Target, a putative nickel-responsive regulator from Halobacteria: MSVVSISMPEALVEHIDEFADKHGYSGRSEVVREGARTLLEEFQGGAVDGQKHMCTVTVVFEYCQPAVQQRLTGVRHEYDTIVSATTHAHVQDQYCMELYVLEGTTEALSGFINTVRAVPNVRVVDYSIASLGEDTVHKHIRISVLPNRCERRS

Starting minibinder, 88 residues: GYRIDIVLHLGTGRVRIRAFRVSPDGRSERFLETRYFDNLEELARRLSPTRRGMFVVAAVKQFHRSLKLLGFPPDRDYPWKMRIPDRN

Computed backbone of the complex, before any changes:
Amino acid sequence: MSVVSISMPEALVEHIDEFADKHGYSGRSEVVREGARTLLEEFQGGAVDGQKHMCTVTVVFEYCQPAVQQRLTGVRHEYDTIVSATTHAHVQDQYCMELYVLEGTTEALSGFINTVRAVPNVRVVDYSIASLGEDTVHKHIRISVLPNRCERRS
Amino acid sequence: GYRIDIVLHLGTGRVRIRAFRVSPDGRSERFLETRYFDNLEELARRLSPTRRGMFVVAAVKQFHRSLKLLGFPPDRDYPWKMRIPDRN
């Protein structure tokens, strides 16, 4: 077993500690290990050979946030080779939705998703992954919803 | 490339699609067709055989799921635009 040190924002550490206490984990290390295992298992099926997958990603943020739009445009440029289609929608209540259809290796897809998750003021990142390496054209869209519990504007 | 204008009625899954051909320089768009689908199952069945249709199906299903998850009103149409580059 290796011992490692990881730097984290103080607020995240507090949330991890609260989660551990509430759900009966022995401490923050156990929560972090389970979180890492879950994330790695989500992409485990495609990591072996760089096999290509199709991924649909929905990014939701509040209406009239041009800084978010500019950062997403930059992400789209950085990952241009895997972006097969893009959408933008104004949902008349209070949200903008960007939806991306991606094709790429697990490494590239996870890079895109993690980069989008890191964009400040994104409310939701939701995605589905399907393998393109099957003999048939039929695709399965699996949906994983990522927790996004950031308070509005903070 | 292509521009696809989509209108989804969330409660029924009814979809209208308008497709446009976008010139390589992006300066002009030519209307191609309008198609109607009574629900998402019909949309998937009719569009999935082609690569571009598969992208549209994936996007509509994900958009539908996302709107429902976020609790948006089901008795409305939700329009958006999709872009598919020539390389697909």
């Amino acid at each position: 077993m290796s011992v490692v040190s990881i730097s984290m924002p103080e607020a995240l550490v507090e949330h991890i500690d609260e989660f551990a206490d509430k759900h009966g984990y022995s401490g923050r290390s156990e929560v972090v290990r389970e979180g890492a295992r879950t994330l790695l298992e989500e992409f485990q099926g495609g990591a072996v050979d760089g096999q290509k997958h199709m991924c649909t990603v929905t990014v939701v943020f509040e209406y009239c946030q041009p800084a978010v739009q500019q950062r997403l445009t930059g992400v789209r440029h950085e990952y241009d080779t895997i972006v097969s289609a893009t959408t933008h929608a104004h949902v008349q209540d209070q949200y903008c939705m960007e939806l991306y259809v991606l094709e790429g290796t697990t490494e590239a897809l996870s890079g895109f998703i993690n980069t989008v998750r890191a964009v400040p003021n994104v409310r939701v990142v939701d995605y589905s992954i399907a393998s393109l390496g099957e003999d048939t054209v039929h695709k399965h869209i699996r949906i994983s919803v990522l927790p996004n519990r950031c308070e509005r504007r903070s | 490339g292509y521009r696809i204008d989509i209108v989804l009625h969330l409660g029924t899954g009814r979809v209208r699609i308008r497709a446009f051909r976008v010139s390589p320089d992006g300066r002009s768009e030519r209307f191609l067709e309008t198609r109607y689908f009574d629900n998402l199952e019909e949309l998937a069945r009719r569009l999935s055989p082609t690569r571009r249709g598969m992208f549209v199906v994936a996007a509509v299903k994900q958009f539908h799921r996302s709107l429902k998850l976020l609790g948006f009103p089901p008795d409305r149409d939700y329009p958006w635009k999709m872009r598919i580059p020539d390389r697909n």

The site is a β-sheet on the target. Its face has a nonpolar stretch around Val91, Met97 and Leu99, a polar patch at Thr56, Thr58 and Asp126, and another acid at Glu103. The binder lays helix 2 across this face and pairs strand 4 with the target's backbone at Thr86. All structures and changes in binding described here are computed, not measured. Each variant is compared with the parent sequence, meaning the best design so far.

The first variant is F55N+Y78T+R83N+P85H. The binder's Phe55 lies against the target's Met54, Ser84, Val101 and Glu103, while Tyr78 touches target Val91, Arg83 pairs with target Thr86, and Pro85 meets target Ser84. The combination is predicted to be harmless, but without a gain it is not kept. Asn55 only grazes the sheet, and Thr78 and His85 lose steady contact. Asn83 keeps the backbone pairing, though the contacts do not explain why the lost packing costs so little.

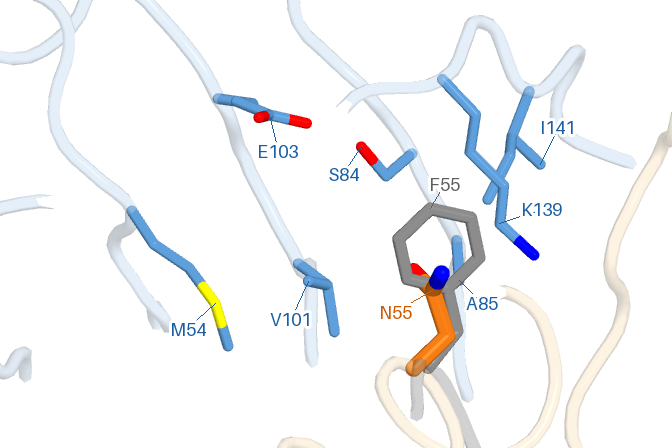
F55N near target Met54, Ser84, Val101 and Glu103, with the old side chain gray, the new one orange and target residues blue. Throughout, dashed lines are the polar contacts of just the one model drawn; the text follows the consensus of the predictions, so the two can differ.

Y78F+M82H alters the binder's ring on target Val91 and its methionine on target Ala85 and Thr87. Predicted affinity falls. His82 hydrogen-bonds to target Thr87, but Phe78 scarcely reaches its valine, and binder Phe72 leaves target Tyr95. The new polar bond may not repay the lost packing.

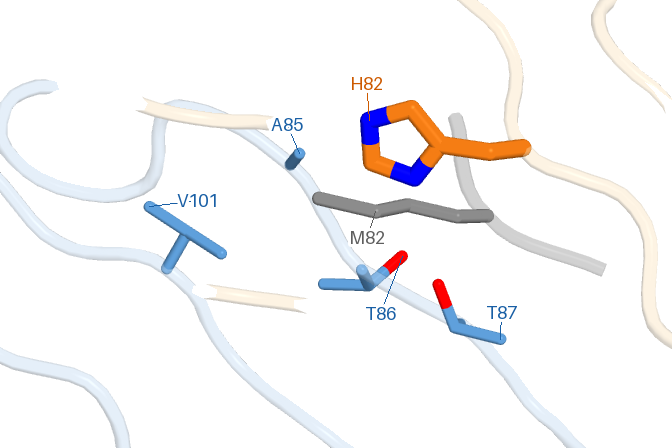
M82H beside the target's Ala85, Thr86 and Thr87.

Q62I+R65G changes helix 2. Binder Gln62 hydrogen-bonds to the target's Thr58, Asp126 and Ser128, and binder Arg65 forms a salt bridge with the same aspartate. The pair is expected to reduce affinity sharply. No reliable binding geometry emerges, plausibly because neither replacement can satisfy those polar groups and glycine also loosens helices.

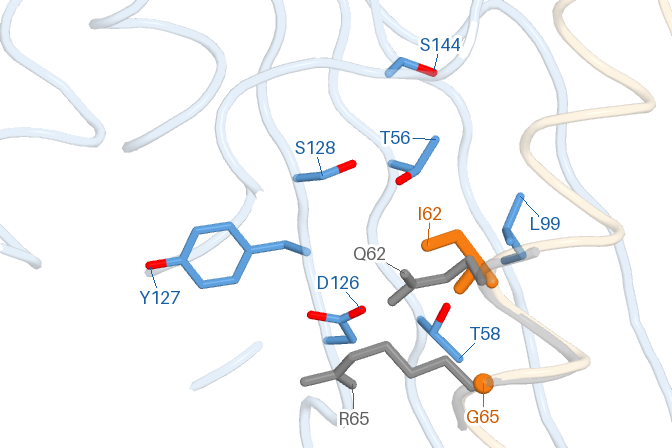
Q62I+R65G with the target's Thr56, Thr58, Asp126 and Ser128.

Q62A+F63Y swaps that glutamine along with its neighbour Phe63, which rests on target Ala89 and Met97. This is predicted to be harmful. Ala62 hardly reaches the sheet, Tyr63 keeps only the methionine contact, and the binder shifts, losing its pairing with target Thr86. The missing glutamine bonds are a likely cause, though the added hydroxyl may contribute.

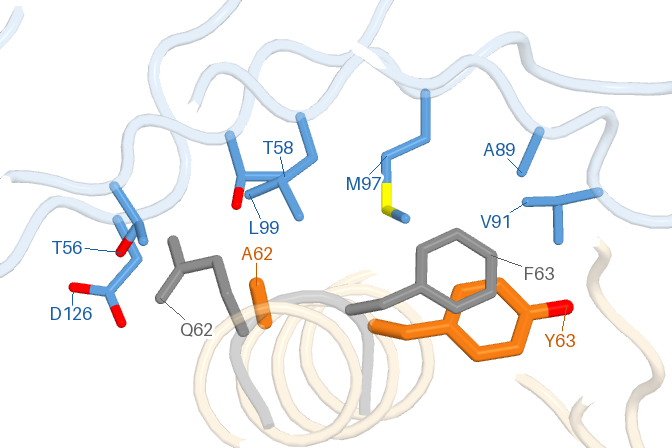
Q62A+F63Y among the target's Thr58, Ala89, Met97 and Leu99.

F63W+R65Q+M82V+R83Y involves the helix's contacts with target Ala89, Met97 and Asp126, and the strand's with target Ala85 through Thr87. Predicted affinity falls steeply, and the binder cannot be placed with confidence. A bulkier ring and a lost salt bridge could both matter, but their effects cannot be separated from those of the strand swaps.

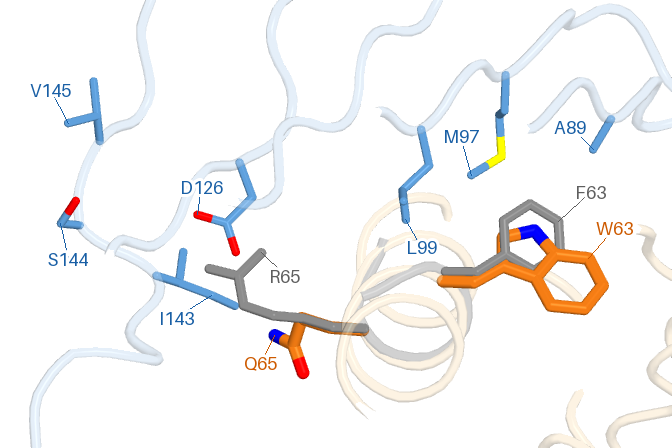
F63W+R65Q with the target's Ala89, Met97, Leu99 and Asp126.

Next is M54L+W80M+K81R+R83P. The binder's Met54 brushes the target's own Met54, while Trp80 rests on target Thr87, Lys81 skims that strand, and Arg83 pairs with it. The variant is expected to reduce affinity. Arg81 gains a backbone hydrogen bond to target Thr87, but Met80 makes only light contact, the binder shifts, and the pairing at 83 disappears. Proline has no amide hydrogen and fits strands poorly, which makes it the leading suspect.

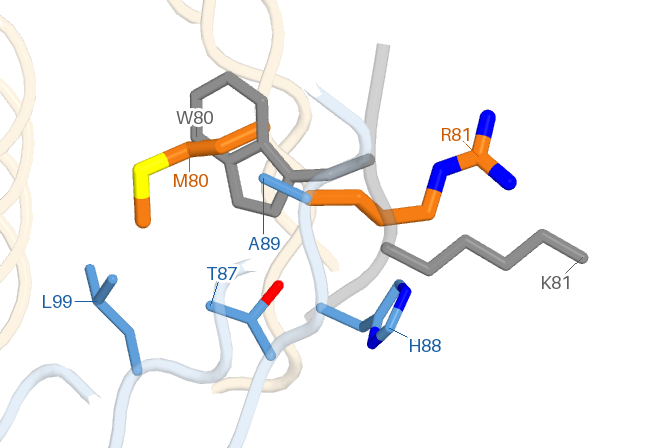
W80M+K81R beside the target's Thr87, His88 and Ala89.

L69F+W80E replaces a binder leucine that has no steady partner and the tryptophan over target Thr87. It is predicted to be very harmful, leaving no trustworthy model of the complex. One reasonable reading is that a carboxylate is costly to bury near the target's nonpolar Ala89, Met97 and Leu99.

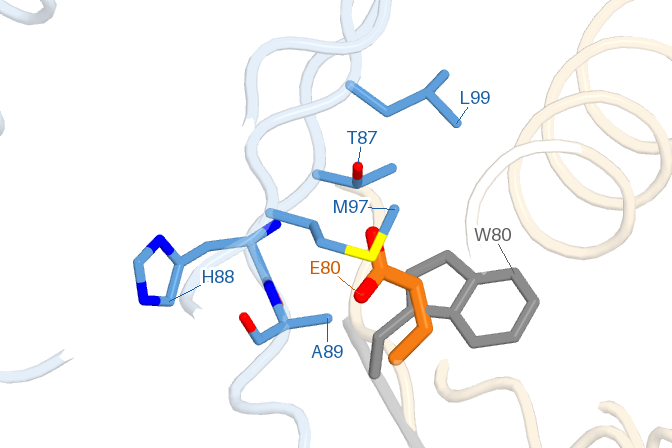
W80E, laid onto the parent's pose, near the target's Thr87, Ala89, Met97 and Leu99.

K81E+R83H changes the binder's lysine that skims target Thr86 through His88 and the arginine paired with target Thr86. Predicted affinity rises, and both swaps enter the parent sequence. His83 preserves the pairing, while Glu81 adds a backbone hydrogen bond with target His88. Since these are main-chain bonds, the side chains probably act indirectly, perhaps through strand position or reduced positive charge.

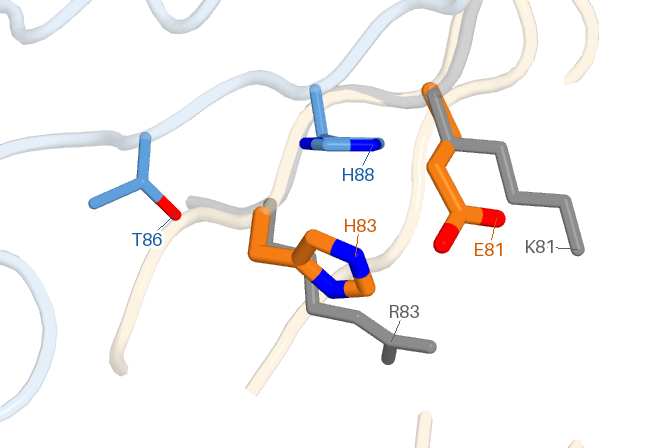
K81E+R83H opposite the target's Thr86 and His88.

In Q62Y+Y78W, the outgoing glutamine bonds to the target's Thr56, Thr58, Asp126 and Ser128, and the outgoing tyrosine touches target Val91. Predicted affinity falls a long way. Trp78 holds the valine contact, but Tyr62 hydrogen-bonds only to the serine. A long, rigid ring apparently cannot reproduce the network of a compact amide.

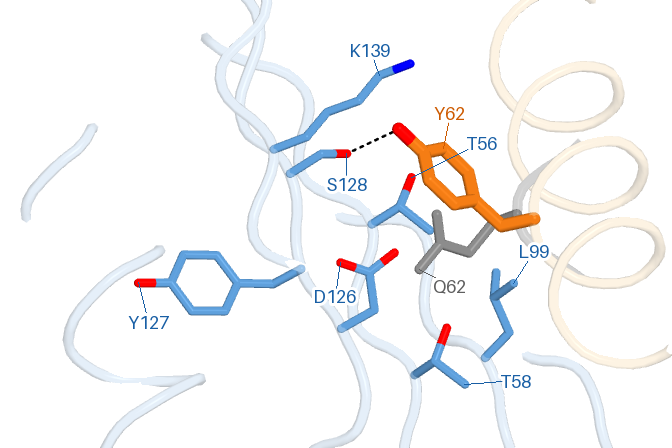
Q62Y among the target's Thr56, Thr58, Asp126 and Ser128.

Q62F+L69Q exchanges the same glutamine and binder Leu69, which now grazes target Asp126. This is expected to reduce affinity greatly. Gln69 stays peripheral, while Phe62 lies against target Thr56, Asp126, Tyr127 and Ser128 without hydrogen bonds. Covering polar groups while offering them no partner is the likely penalty.

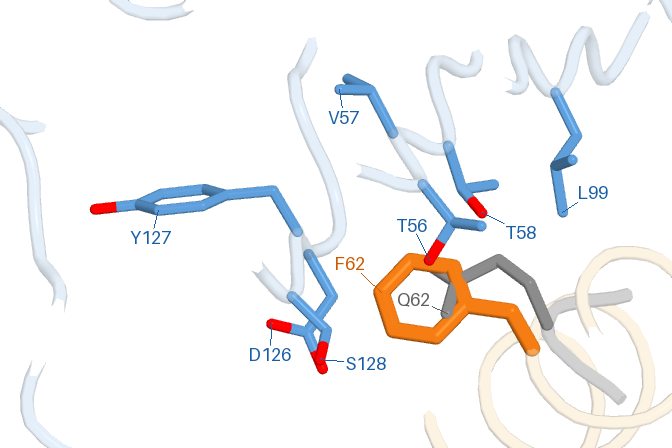
Q62F with the target's Thr56, Asp126, Tyr127 and Ser128.

S66P+L67A+E81D+H83R alters binder Ser66, which bonds to target Thr58, binder Leu67, which contacts target Val91 and Met97, and both paired strand residues. The set is predicted to be harmless, and the parent sequence stands. Pro66 still touches the threonine and Arg83 still pairs, but Ala67 loses contact and Asp81 loses the bond to target His88. The contacts do not account for this tolerance, which is surprising with a proline in a helix.

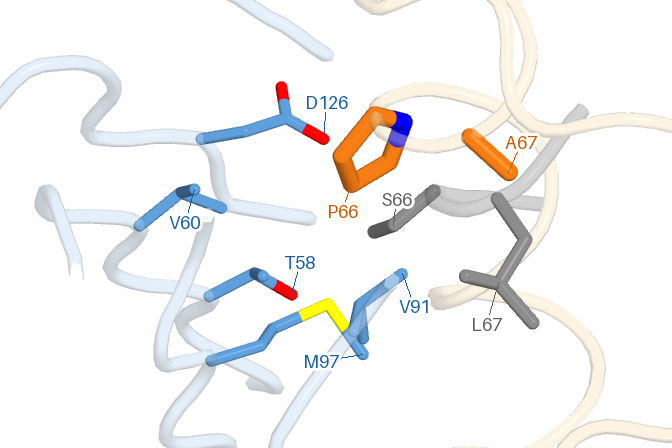
S66P+L67A near the target's Thr58, Val91 and Met97.

A19V+F55Y+F72M+W80A spans much of the binder. Ala19 has no steady target contact, Phe55 sits against target Met54, Ser84, Val101 and Glu103, Phe72 against target Val91, Gln92 and Tyr95, and Trp80 against target Thr87 and Ala89. Predicted affinity rises markedly, and all four swaps join the parent sequence. Tyr55 retains the ring's packing and adds a hydrogen bond to the glutamate. Met72 keeps the valine and glutamine contacts, and Ala80 only brushes the sheet. The tyrosine hydroxyl is an attractive explanation, although no variant isolates it and removing the bulky tryptophan may also help.

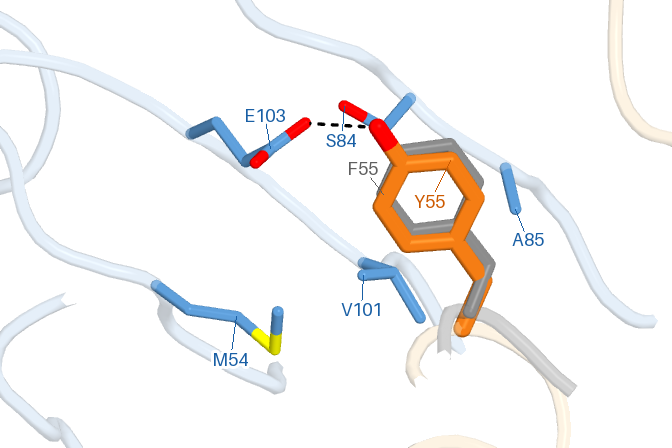
F55Y among the target's Met54, Ser84, Val101 and Glu103.

I4D+R35L+N39D+P73D lies mostly outside the interface, with only binder Pro73 grazing target Gln92. It is predicted to be strongly harmful. None of the new residues holds a target contact, yet the binder shifts and its Leu67 leaves target Val91. The effect is probably indirect, as an aspartate replacing isoleucine in strand 1 could disturb the fold.

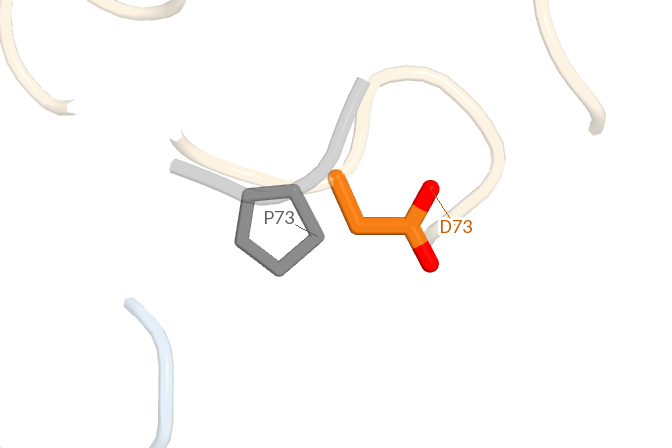
P73D, with the old binder laid onto the new pose and no target residue near enough to draw.

In R51L+A59P+A80G+R87M, the binder's original Arg51 forms a salt bridge with target Glu103, its two alanines lightly touch the sheet, and its Arg87 has no steady partner. Predicted affinity falls heavily. Pro59 meets target Val101, but Leu51 loses contact and binder Ser66 no longer nestles against target Thr58. The lost charge pair, a distorted helix and a more flexible strand are all plausible causes.

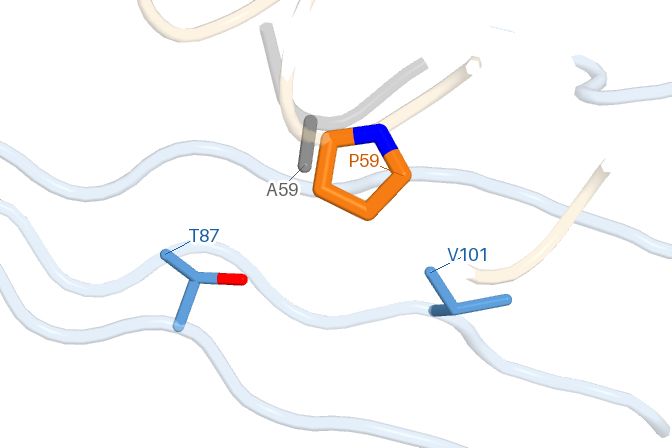
A59P beside the target's Thr87 and Val101.

A58F+L69Q+E81L+P85I changes binder Glu81, paired with target His88, and several light contacts: Ala58 near target Met54 and Thr56, Leu69 near target Asp126, and Pro85 near target Val83 and Ser84. Predicted affinity holds about level, so the swaps are not carried forward. Phe58 and Ile85 settle onto those neighbours, Ile85 adds a backbone bond to the serine, and Leu81 stays paired. Binder Ser66 loses its hold on target Thr58, however, which may offset the gains.

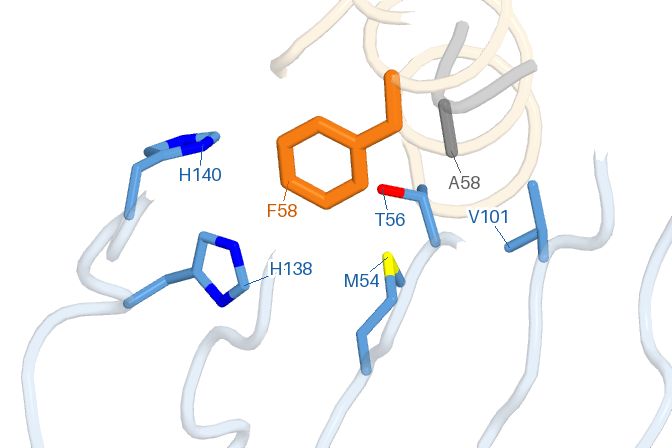
A58F near the target's Met54, Thr56 and Val101.

R65L+M72F+I84L+N88T replaces binder Arg65, which bridges to target Asp126 and leans on target Ile141, binder Met72 on target Val91 and Gln92, and two residues that skim target Ser84. The variant is expected to reduce affinity. Phe72 regains target Tyr95 and Leu84 reaches target Ala85, but the aspartate loses both its salt bridge and its hydrogen bond from binder Gln62. Extra packing seems a poor trade for leaving that acid unpartnered.

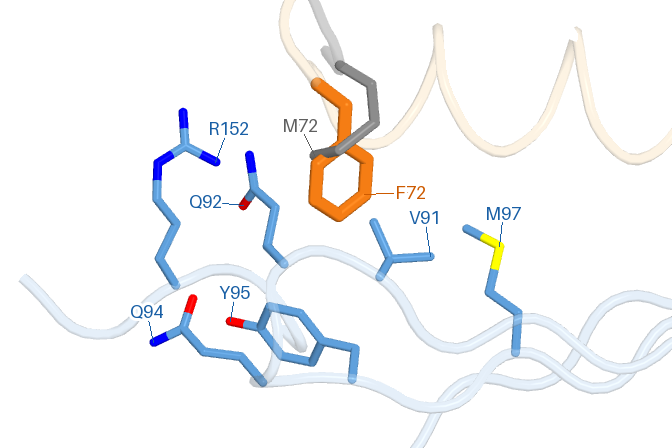
M72F beside the target's Val91, Gln92 and Tyr95.

The best design overall carries A19V+F55Y+F72M+W80A+K81E+R83H and is predicted to bind far better than the start: GYRIDIVLHLGTGRVRIRVFRVSPDGRSERFLETRYFDNLEELARRLSPTRRGMYVVAAVKQFHRSLKLLGMPPDRDYPAEMHIPDRN

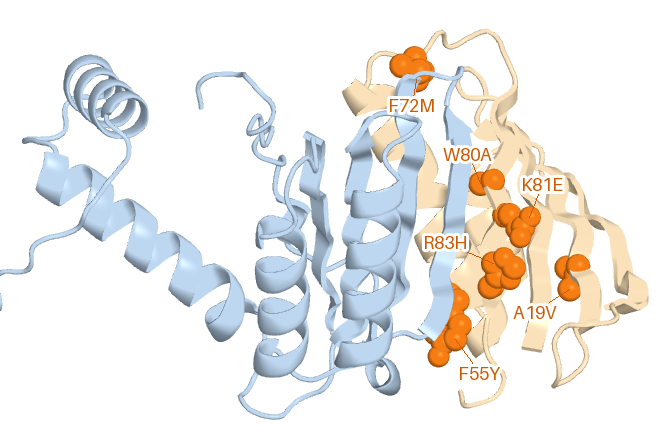
The final complex, with the target pale blue, the binder pale orange and the side chains that differ from the start as orange spheres.

Against this target, the predictions favor a helix that answers the sheet's polar groups. Binder position 62 does best as glutamine, bonding to target Thr56, Thr58 and Asp126; every variant replacing it loses predicted affinity, though each carries another swap. Arginines at binder 65 and 51 complement target Asp126 and Glu103, and tyrosine at 55 offers both packing and a bond to that glutamate. Nonpolar side chains at binder 63, 67, 70 and 72 cover the surface around target Val60, Val91 and Met97, with some latitude at 67.

Along the binder's strand 4, the predictions favor backbone pairing with target Thr86, which several side chains at 83 support, and the best design extends it from Glu81 to target His88. Methionine suits binder 82, and alanine suffices at 80. The changes to avoid, judging from combined swaps, are nonpolar or aromatic residues at 62, loss of either salt bridge, proline at 59 or 83, glutamate at 80, and charge at positions such as 4 that probably support the fold.